# Nanobody substitutions against an NlpC/P60 family protein

A tyrosine on a strand of the target met two consecutive asparagines of the starting nanobody, hydrogen-bonding to one and lying against the other. The target was an NlpC/P60 family protein from Paraburkholderia sp. BL18I3N2, possibly a single domain of it.

Target sequence: MIDRTRDAKDYGQSLMSAGFYEVNSAYLTKGDVVVIHPIANHPAGHMAMFDGQIWVSDFKQYHGFYPNQEYRTVQPPYKIYRHN

Starting nanobody: QVQLVETGGGLVQAGGSLRLSCAASGNISSIISMGWFRQAPGKQRELVAAILNNGGTGYADSVKGRFTISRDNTKGSVYLQMNSLKPEDTAVYYCAASPYVGRVEEYEYWGRGTQVTVSS

The two are predicted to dock like this:
Amino acid sequence: MIDRTRDAKDYGQSLMSAGFYEVNSAYLTKGDVVVIHPIANHPAGHMAMFDGQIWVSDFKQYHGFYPNQEYRTVQPPYKIYRHN
Amino acid sequence: QVQLVETGGGLVQAGGSLRLSCAASGNISSIISMGWFRQAPGKQRELVAAILNNGGTGYADSVKGRFTISRDNTKGSVYLQMNSLKPEDTAVYYCAASPYVGRVEEYEYWGRGTQVTVSS
């Protein structure tokens, strides 16, 4: 199947297909992935991985998994995924 | 600009219960993670329980099944119900909050602490 859903908002399904499961935990593990719902100016949403110290996408995110101030202001819903 | 005030500490006998409360004020809508830490005399501060604004929780192994963290996002309050208390739970308990989800030790806002003493 051609993956027409490379947008971050659709990566949850792809992650579960790859053996990740959704976690409802305040604790983080290296390799945890956050998938963040879109906002008006970012319709693809956002995805980042926890490297054990910080969240990383195409850049290091020193202020948590929301990647910039617009995301931090809007605080759209998110889900965290973990691989065994 | 978040201020945190803990209440509910005190002296309790082993096997007893306490409920800690933490009231947050200021820009509380920006807070994603809240938690409880404790520090016993001569020991390093440790995370006891944490809760995210999406309801996700986490507990230290030493308190699982005995302690329950809960949160009222609209009031900015977080609570710690502590049951089946043991003398080793004796510590100063601190409420903490962060606008981020990341390393546990990187909580940005801290309360002054409330003493919990569990007698045998």

That tyrosine, Tyr78, belonged to a site made mostly of loops and rich in aromatic residues. Numbering runs sequentially along each chain, without an antibody scheme. All structures and binding effects were computed rather than measured, and may be mistaken.

1. S29F left predicted binding about unchanged from the start. In CDR1, Ser29 only grazed the target's Gln75, and phenylalanine did no more despite its size. The starting nanobody remained the current lead.

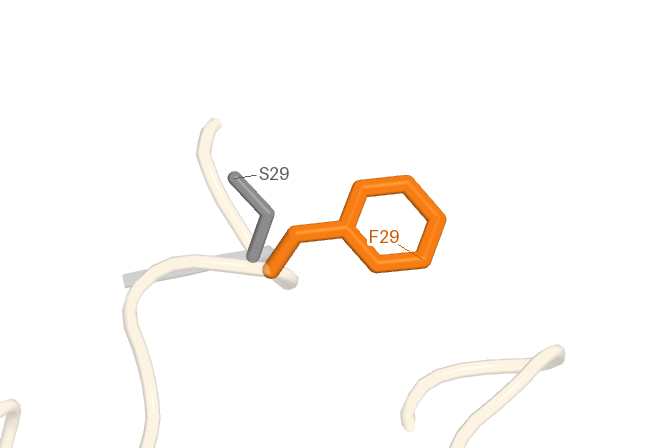
S29F is shown with no target residue near enough to draw; close-ups color the old side chain gray, the new one orange and target residues blue. The close-ups each come from a single predicted structure, whose polar contacts are dashed; the text goes by what most predictions agree on, which may be fewer bonds.

2. S30A/R103K also ranked about level with the start and was not kept. CDR1 residue 30 hydrogen-bonded to the target's Gln75 through backbone, with or without the serine hydroxyl. In CDR3, lysine rested against the target's Gln53 as arginine had, one long cationic side chain replacing another.

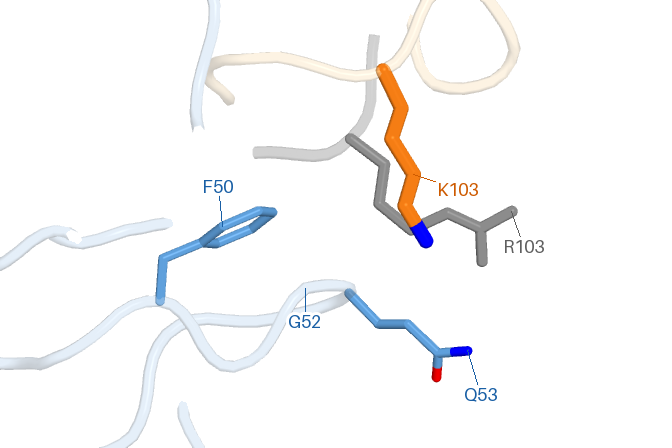
R103K is shown with target residues Phe50, Gly52 and Gln53.

3. With I32F, computed binding went down. Ile32 of CDR1 had packed against the target's Tyr66, whereas the variant could not be placed reliably. A rigid ring may have been too bulky for that spot, and isoleucine stayed.

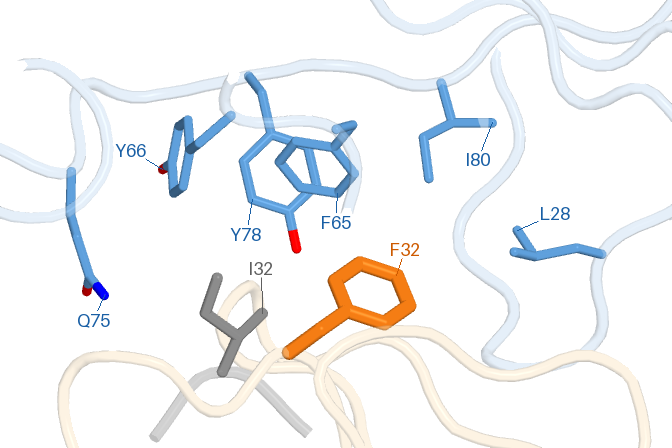
I32F appears among target residues including Phe65, Tyr66 and Gln75.

4. N53I/V101N ranked far lower than the start, with no dependable binding geometry. Asn53 of CDR2 had hydrogen-bonded to the target's Tyr78, while Val101 of CDR3 had contacted the target's Leu28 and Phe65 and made a backbone hydrogen bond to Trp55. Either removing a polar partner or putting an amide against a hydrophobic patch could have been responsible.

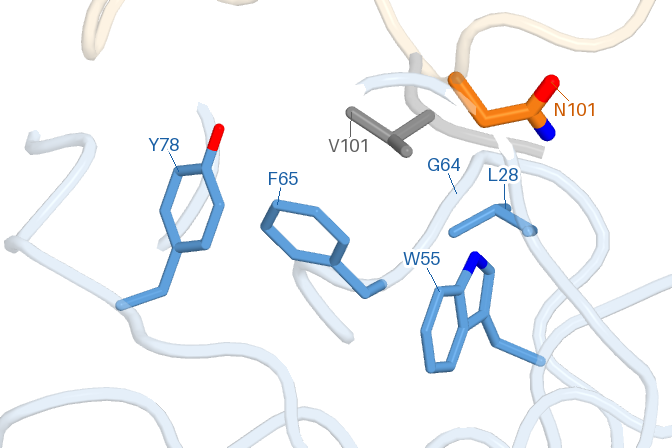
V101N is overlaid on the earlier pose, near the target's Leu28, Trp55 and Phe65.

5. V101F/R103S improved predicted binding and became the current lead. Phe101 retained valine's contacts with the target's Leu28, Phe65 and Trp55, and reached further to Ala26, Tyr27 and Ile80. Ser103 lay against the target's His63, where arginine had met Gln53. The nanobody also lost contacts from Leu47 and Tyr59 to the target's Tyr27, and from Tyr100 to Gly64. Fuller coverage of the hydrophobic patch plausibly outweighed those losses, although the two substitutions were not tested separately.

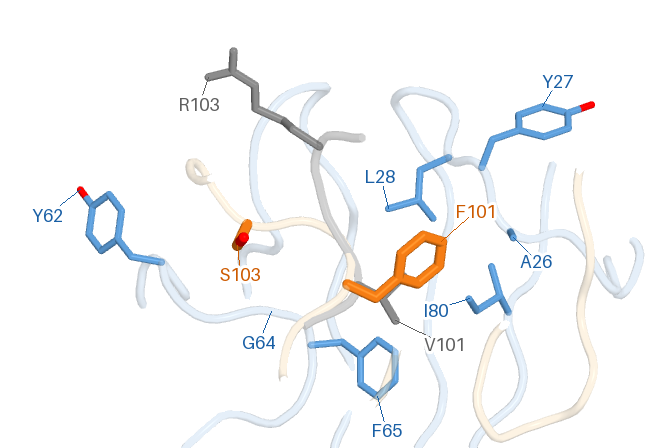
V101F/R103S is shown with target residues including Ala26, Tyr27, Leu28, Phe65 and Ile80.

6. The predicted effect of L52Y was strongly negative. Leu52 in CDR2 had sat against the target's Ala26, and no convincing complex emerged with tyrosine. Its longer, hydroxyl-tipped ring probably did not fit where leucine had.

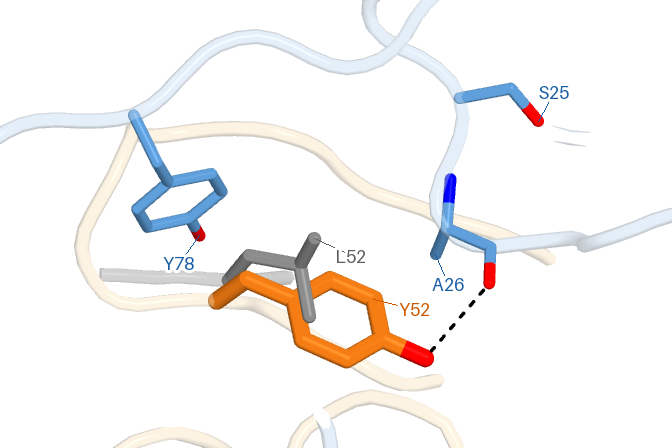
L52Y is drawn beside the target's Ser25, Ala26 and Tyr78.

7. G56S/G58L sharply reduced predicted binding and left the nanobody's placement uncertain. In CDR2, Gly56 had made a backbone hydrogen bond to the target's Asn24, and Gly58 had brushed Ala26. Glycine permits close approaches and unusual backbone angles, so an added side chain may have disturbed the loop, though the pair did not reveal which one.

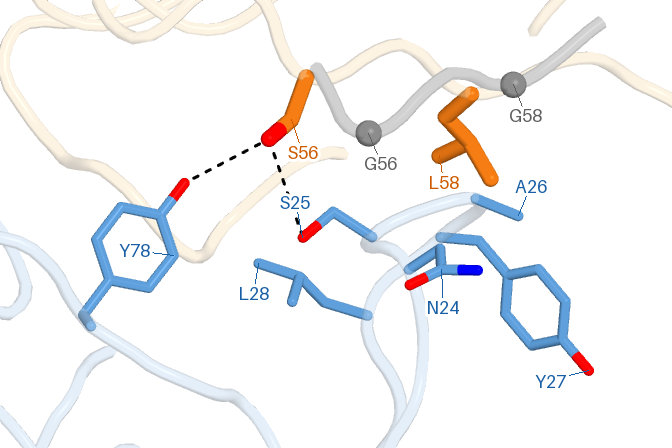
G56S/G58L appears with target residues including Asn24, Ala26 and Tyr27.

8. N53L/S103N ranked far below the current lead. The nanobody's Asn53 had bonded to the target's Tyr78 and its Ser103 had touched His63, but the variant's contacts could not be read with confidence. A leucine side chain cannot hydrogen-bond, which cast suspicion on position 53 again without isolating it.

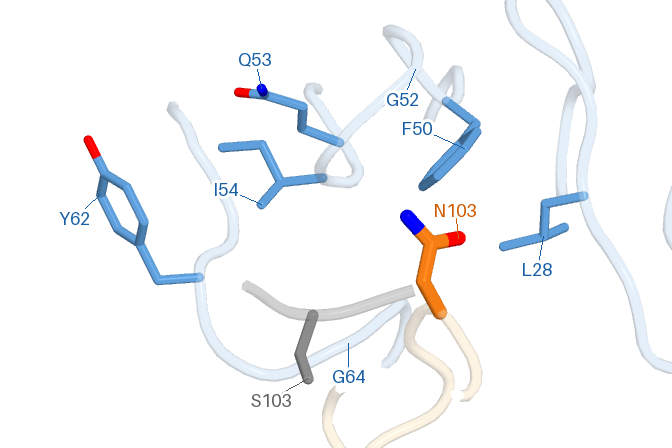
S103N is superimposed on the earlier pose, near the target's Phe50, Gln53 and Tyr62.

9. Computed binding fell steeply with I31N/T57M, and no reliable arrangement was found. Ile31 of CDR1 had only skimmed the target's Gln75, while Thr57 of CDR2 had shared a main-chain hydrogen bond with the target's Ala26. Neither contact obviously needed the original side chain, so they did not explain the loss.

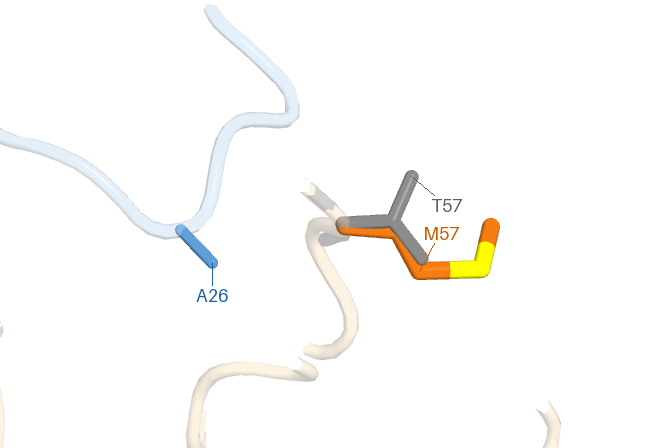
T57M is laid onto the earlier pose beside the target's Ala26.

10. I32T/S103G made little difference to predicted binding and was not carried forward. Ile32 had packed against the target's Phe65 and Tyr66, whereas the smaller threonine just reached Tyr66 and Gln75. Gly103 exchanged serine's contact with the target's His63 for a faint one with Phe50. Elsewhere, the nanobody's Ile31 and Asn53 gained hydrogen bonds to Gln75 and Asn53 settled against Tyr78, while its Ser29 lost a bond to Gln75 and its Phe101 lost Ile80. Gains and losses apparently balanced.

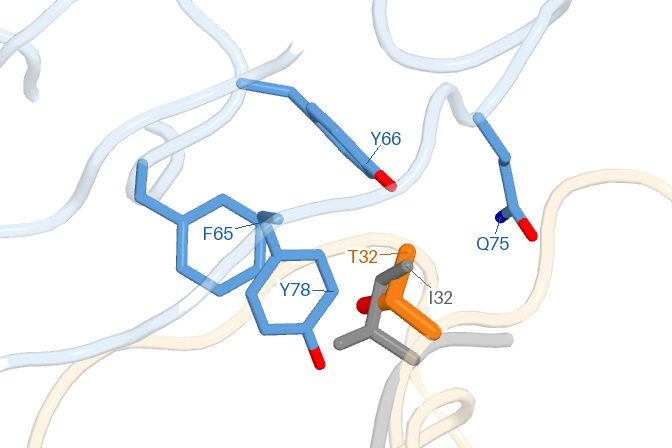
I32T is shown with the target's Phe65, Tyr66, Gln75 and Tyr78.

11. N54F/V104Q had a large negative predicted effect. Asn54 in CDR2 had leaned on the target's Tyr78, and Val104 in CDR3 had made only glancing contact with the target's Gln53, Ile54 and Tyr62. Crowding beside Tyr78 was a reasonable guess, but there was no trustworthy structure to check it against.

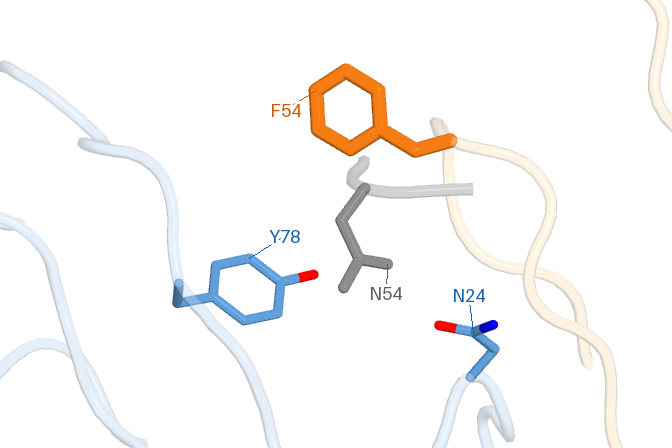
N54F is drawn with the target's Asn24 and Tyr78.

12. G56I/F101Y ranked much lower and gave no well-defined complex. Isoleucine put a branched side chain where Gly56 had bonded to the target's Asn24, and tyrosine added a hydroxyl to the ring that had nestled against the target's Leu28, Phe65 and Ile80. Backbone strain, burial of a polar group or both could have accounted for the drop.

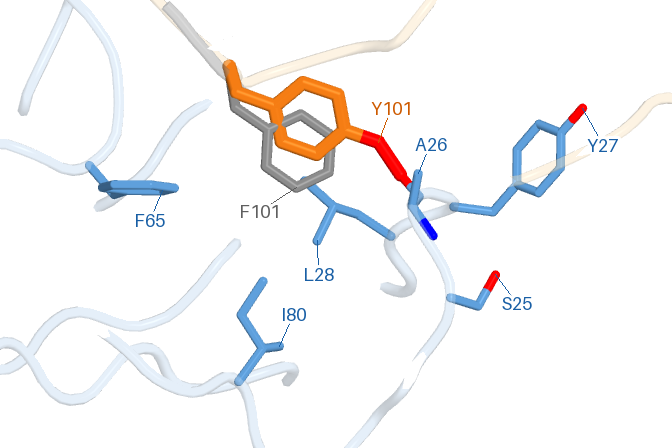
F101Y appears among target residues including Leu28, Phe65 and Ile80.

13. Computed binding went up with G58N, which joined V101F/R103S in the current lead. Where glycine had scarcely reached the target's Ala26, asparagine packed against both Ala26 and Tyr27. It seemed to fill unused space along that loop, with no new hydrogen bond evident. Position 58 could therefore accept a side chain, suggesting that design 7 had suffered from leucine in particular or from losing Gly56.

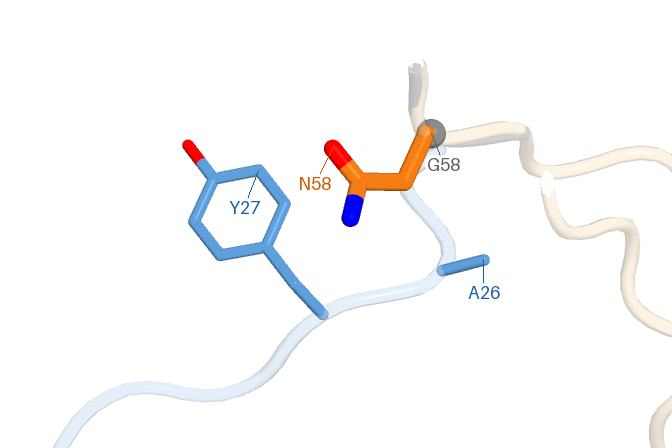
G58N is shown beside the target's Ala26 and Tyr27.

14. T57Y was about neutral for predicted binding, so the current lead stood. Tyrosine kept threonine's main-chain hydrogen bond with the target's Ala26 and added no contact, consistent with a position that engaged the target through its backbone.

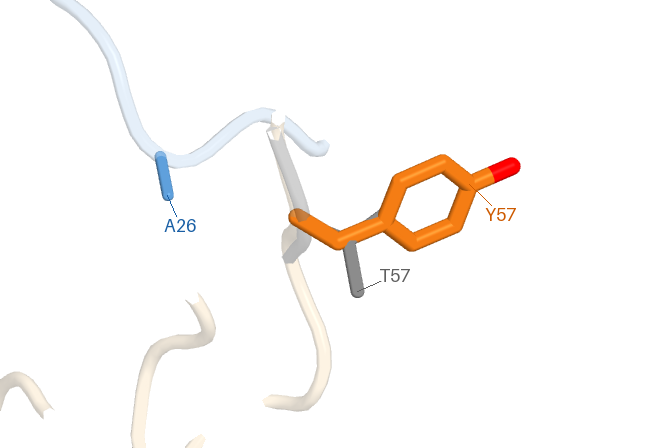
T57Y is drawn with the target's Ala26.

15. T57P/F101M reduced predicted binding. Pro57 retained the main-chain bond with the target's Ala26 and added a backbone bond to Ser25. Met101 still touched the target's Ala26, Leu28 and Phe65, but lost Tyr27, Ile80 and the bond to Trp55. The nanobody's Ser30 and Ser103 also let go of Gln75 and His63, respectively. Thinner packing at position 101 was a likely cause, though proline's share was unresolved.

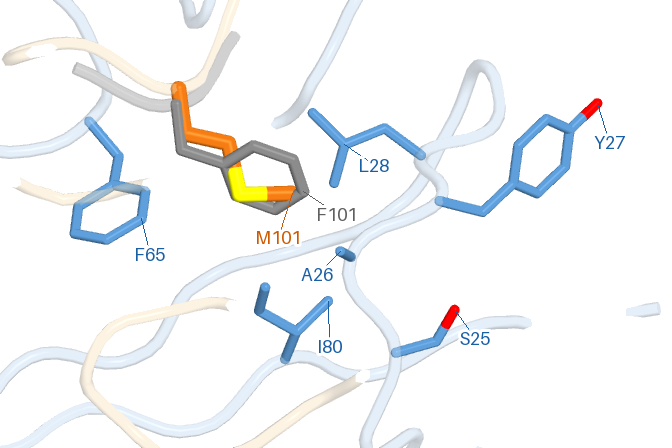
F101M appears with target residues including Ala26, Tyr27, Leu28, Phe65 and Ile80.

16. N53V alone ranked far lower than the current lead and could not be positioned with confidence. Valine is close to asparagine in size, but is branched nearer the backbone and lacks the amide for bonding to the target's Tyr78. Together with designs 4 and 8, this suggested that an aliphatic side chain could not replace that polar contact.

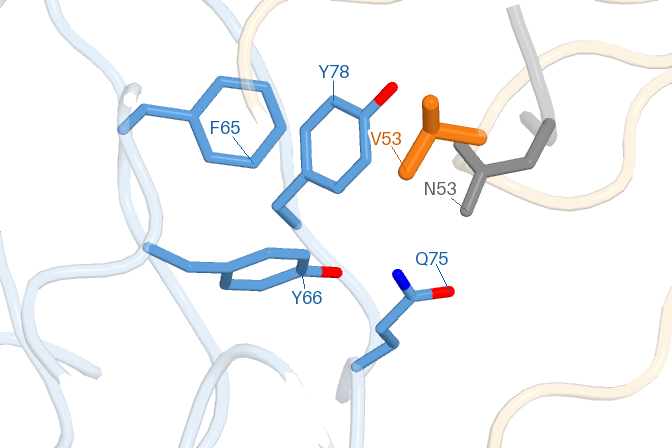
N53V is shown with the target's Phe65, Tyr66, Gln75 and Tyr78.

17. The predicted effect of S33L/T57Y was positive, and both substitutions entered the current lead. Ser33 in CDR1 had made no consistent target contact, while leucine lightly touched the target's Ala26. Tyr57 simply preserved the main-chain bond to that alanine. Because T57Y alone had been neutral in the same background, the gain pointed to Leu33, by itself or together with Tyr57. So slight a contact did not fully explain it.

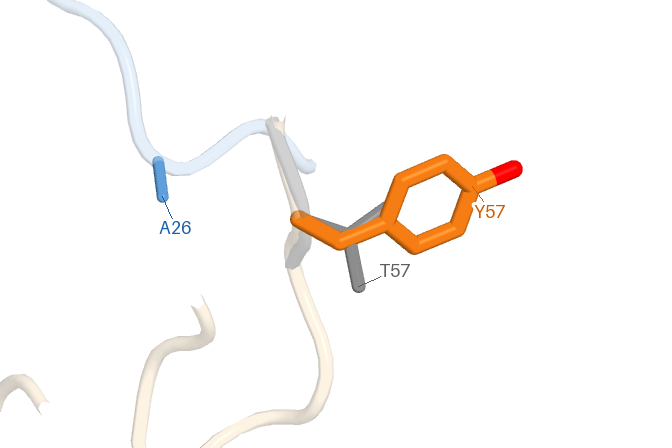
T57Y appears next to the target's Ala26.

18. F101M on its own greatly reduced predicted binding, and phenylalanine was retained. Methionine preserved the backbone bond to the target's Trp55 and the packing against Ala26, Leu28 and Phe65, but again missed Tyr27 and Ile80. A flexible hydrophobic chain apparently could not match the breadth of the aromatic ring, even with the hydrogen bond intact.

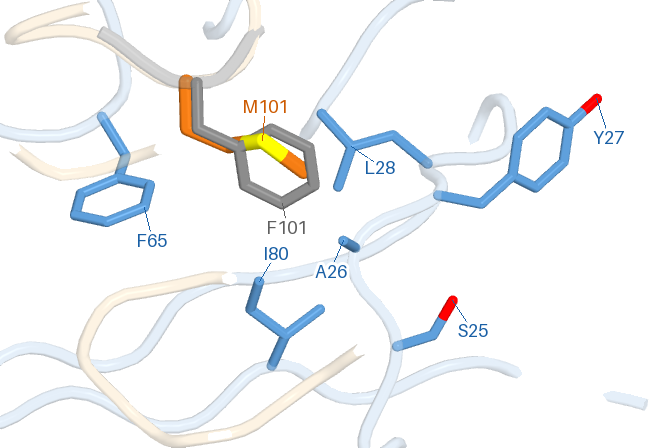
F101M is drawn among target residues including Tyr27, Leu28, Phe65 and Ile80.

Design 17 was the best overall, carrying S33L/T57Y/G58N/V101F/R103S. It ranked far higher than the start, and its interface was predicted with moderate confidence.

Final nanobody: QVQLVETGGGLVQAGGSLRLSCAASGNISSIILMGWFRQAPGKQRELVAAILNNGGYNYADSVKGRFTISRDNTKGSVYLQMNSLKPEDTAVYYCAASPYFGSVEEYEYWGRGTQVTVSS

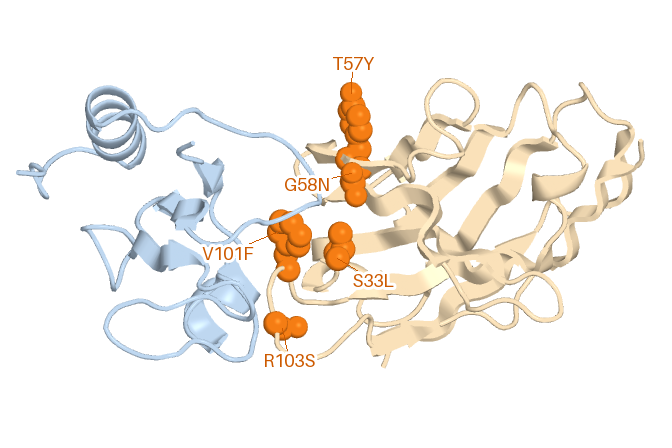
The whole final complex is shown with the target pale blue, the nanobody pale orange and the side chains that differ from the start as orange spheres.

Against this target, the predictions favored a broad, nonpolar ring at nanobody position 101, covering the target's Ala26, Tyr27, Leu28, Phe65 and Ile80. They also favored a closely fitted CDR2, with Leu52 against the target's Ala26, the amide of Asn53 bonded to Tyr78, Asn54 meeting both Tyr78 and Asn24, and Asn58 against Ala26 and Tyr27. Nanobody Gly56 and position 57 supplied backbone hydrogen bonds, with threonine and tyrosine about equivalent at 57. In CDR1, the preferred combination was Ile32 against the target's Phe65 and Tyr66, with leucine at 33, while positions 29, 30 and, in CDR3, 103 tolerated some variation.

The clearest things to avoid, on these predictions, were aromatic bulk at nanobody positions 32 and 52, an aliphatic residue at 53 and methionine at 101. Replacing Asn54 or Gly56, or adding polarity at 101, also looked unfavorable, though that evidence came only from paired substitutions.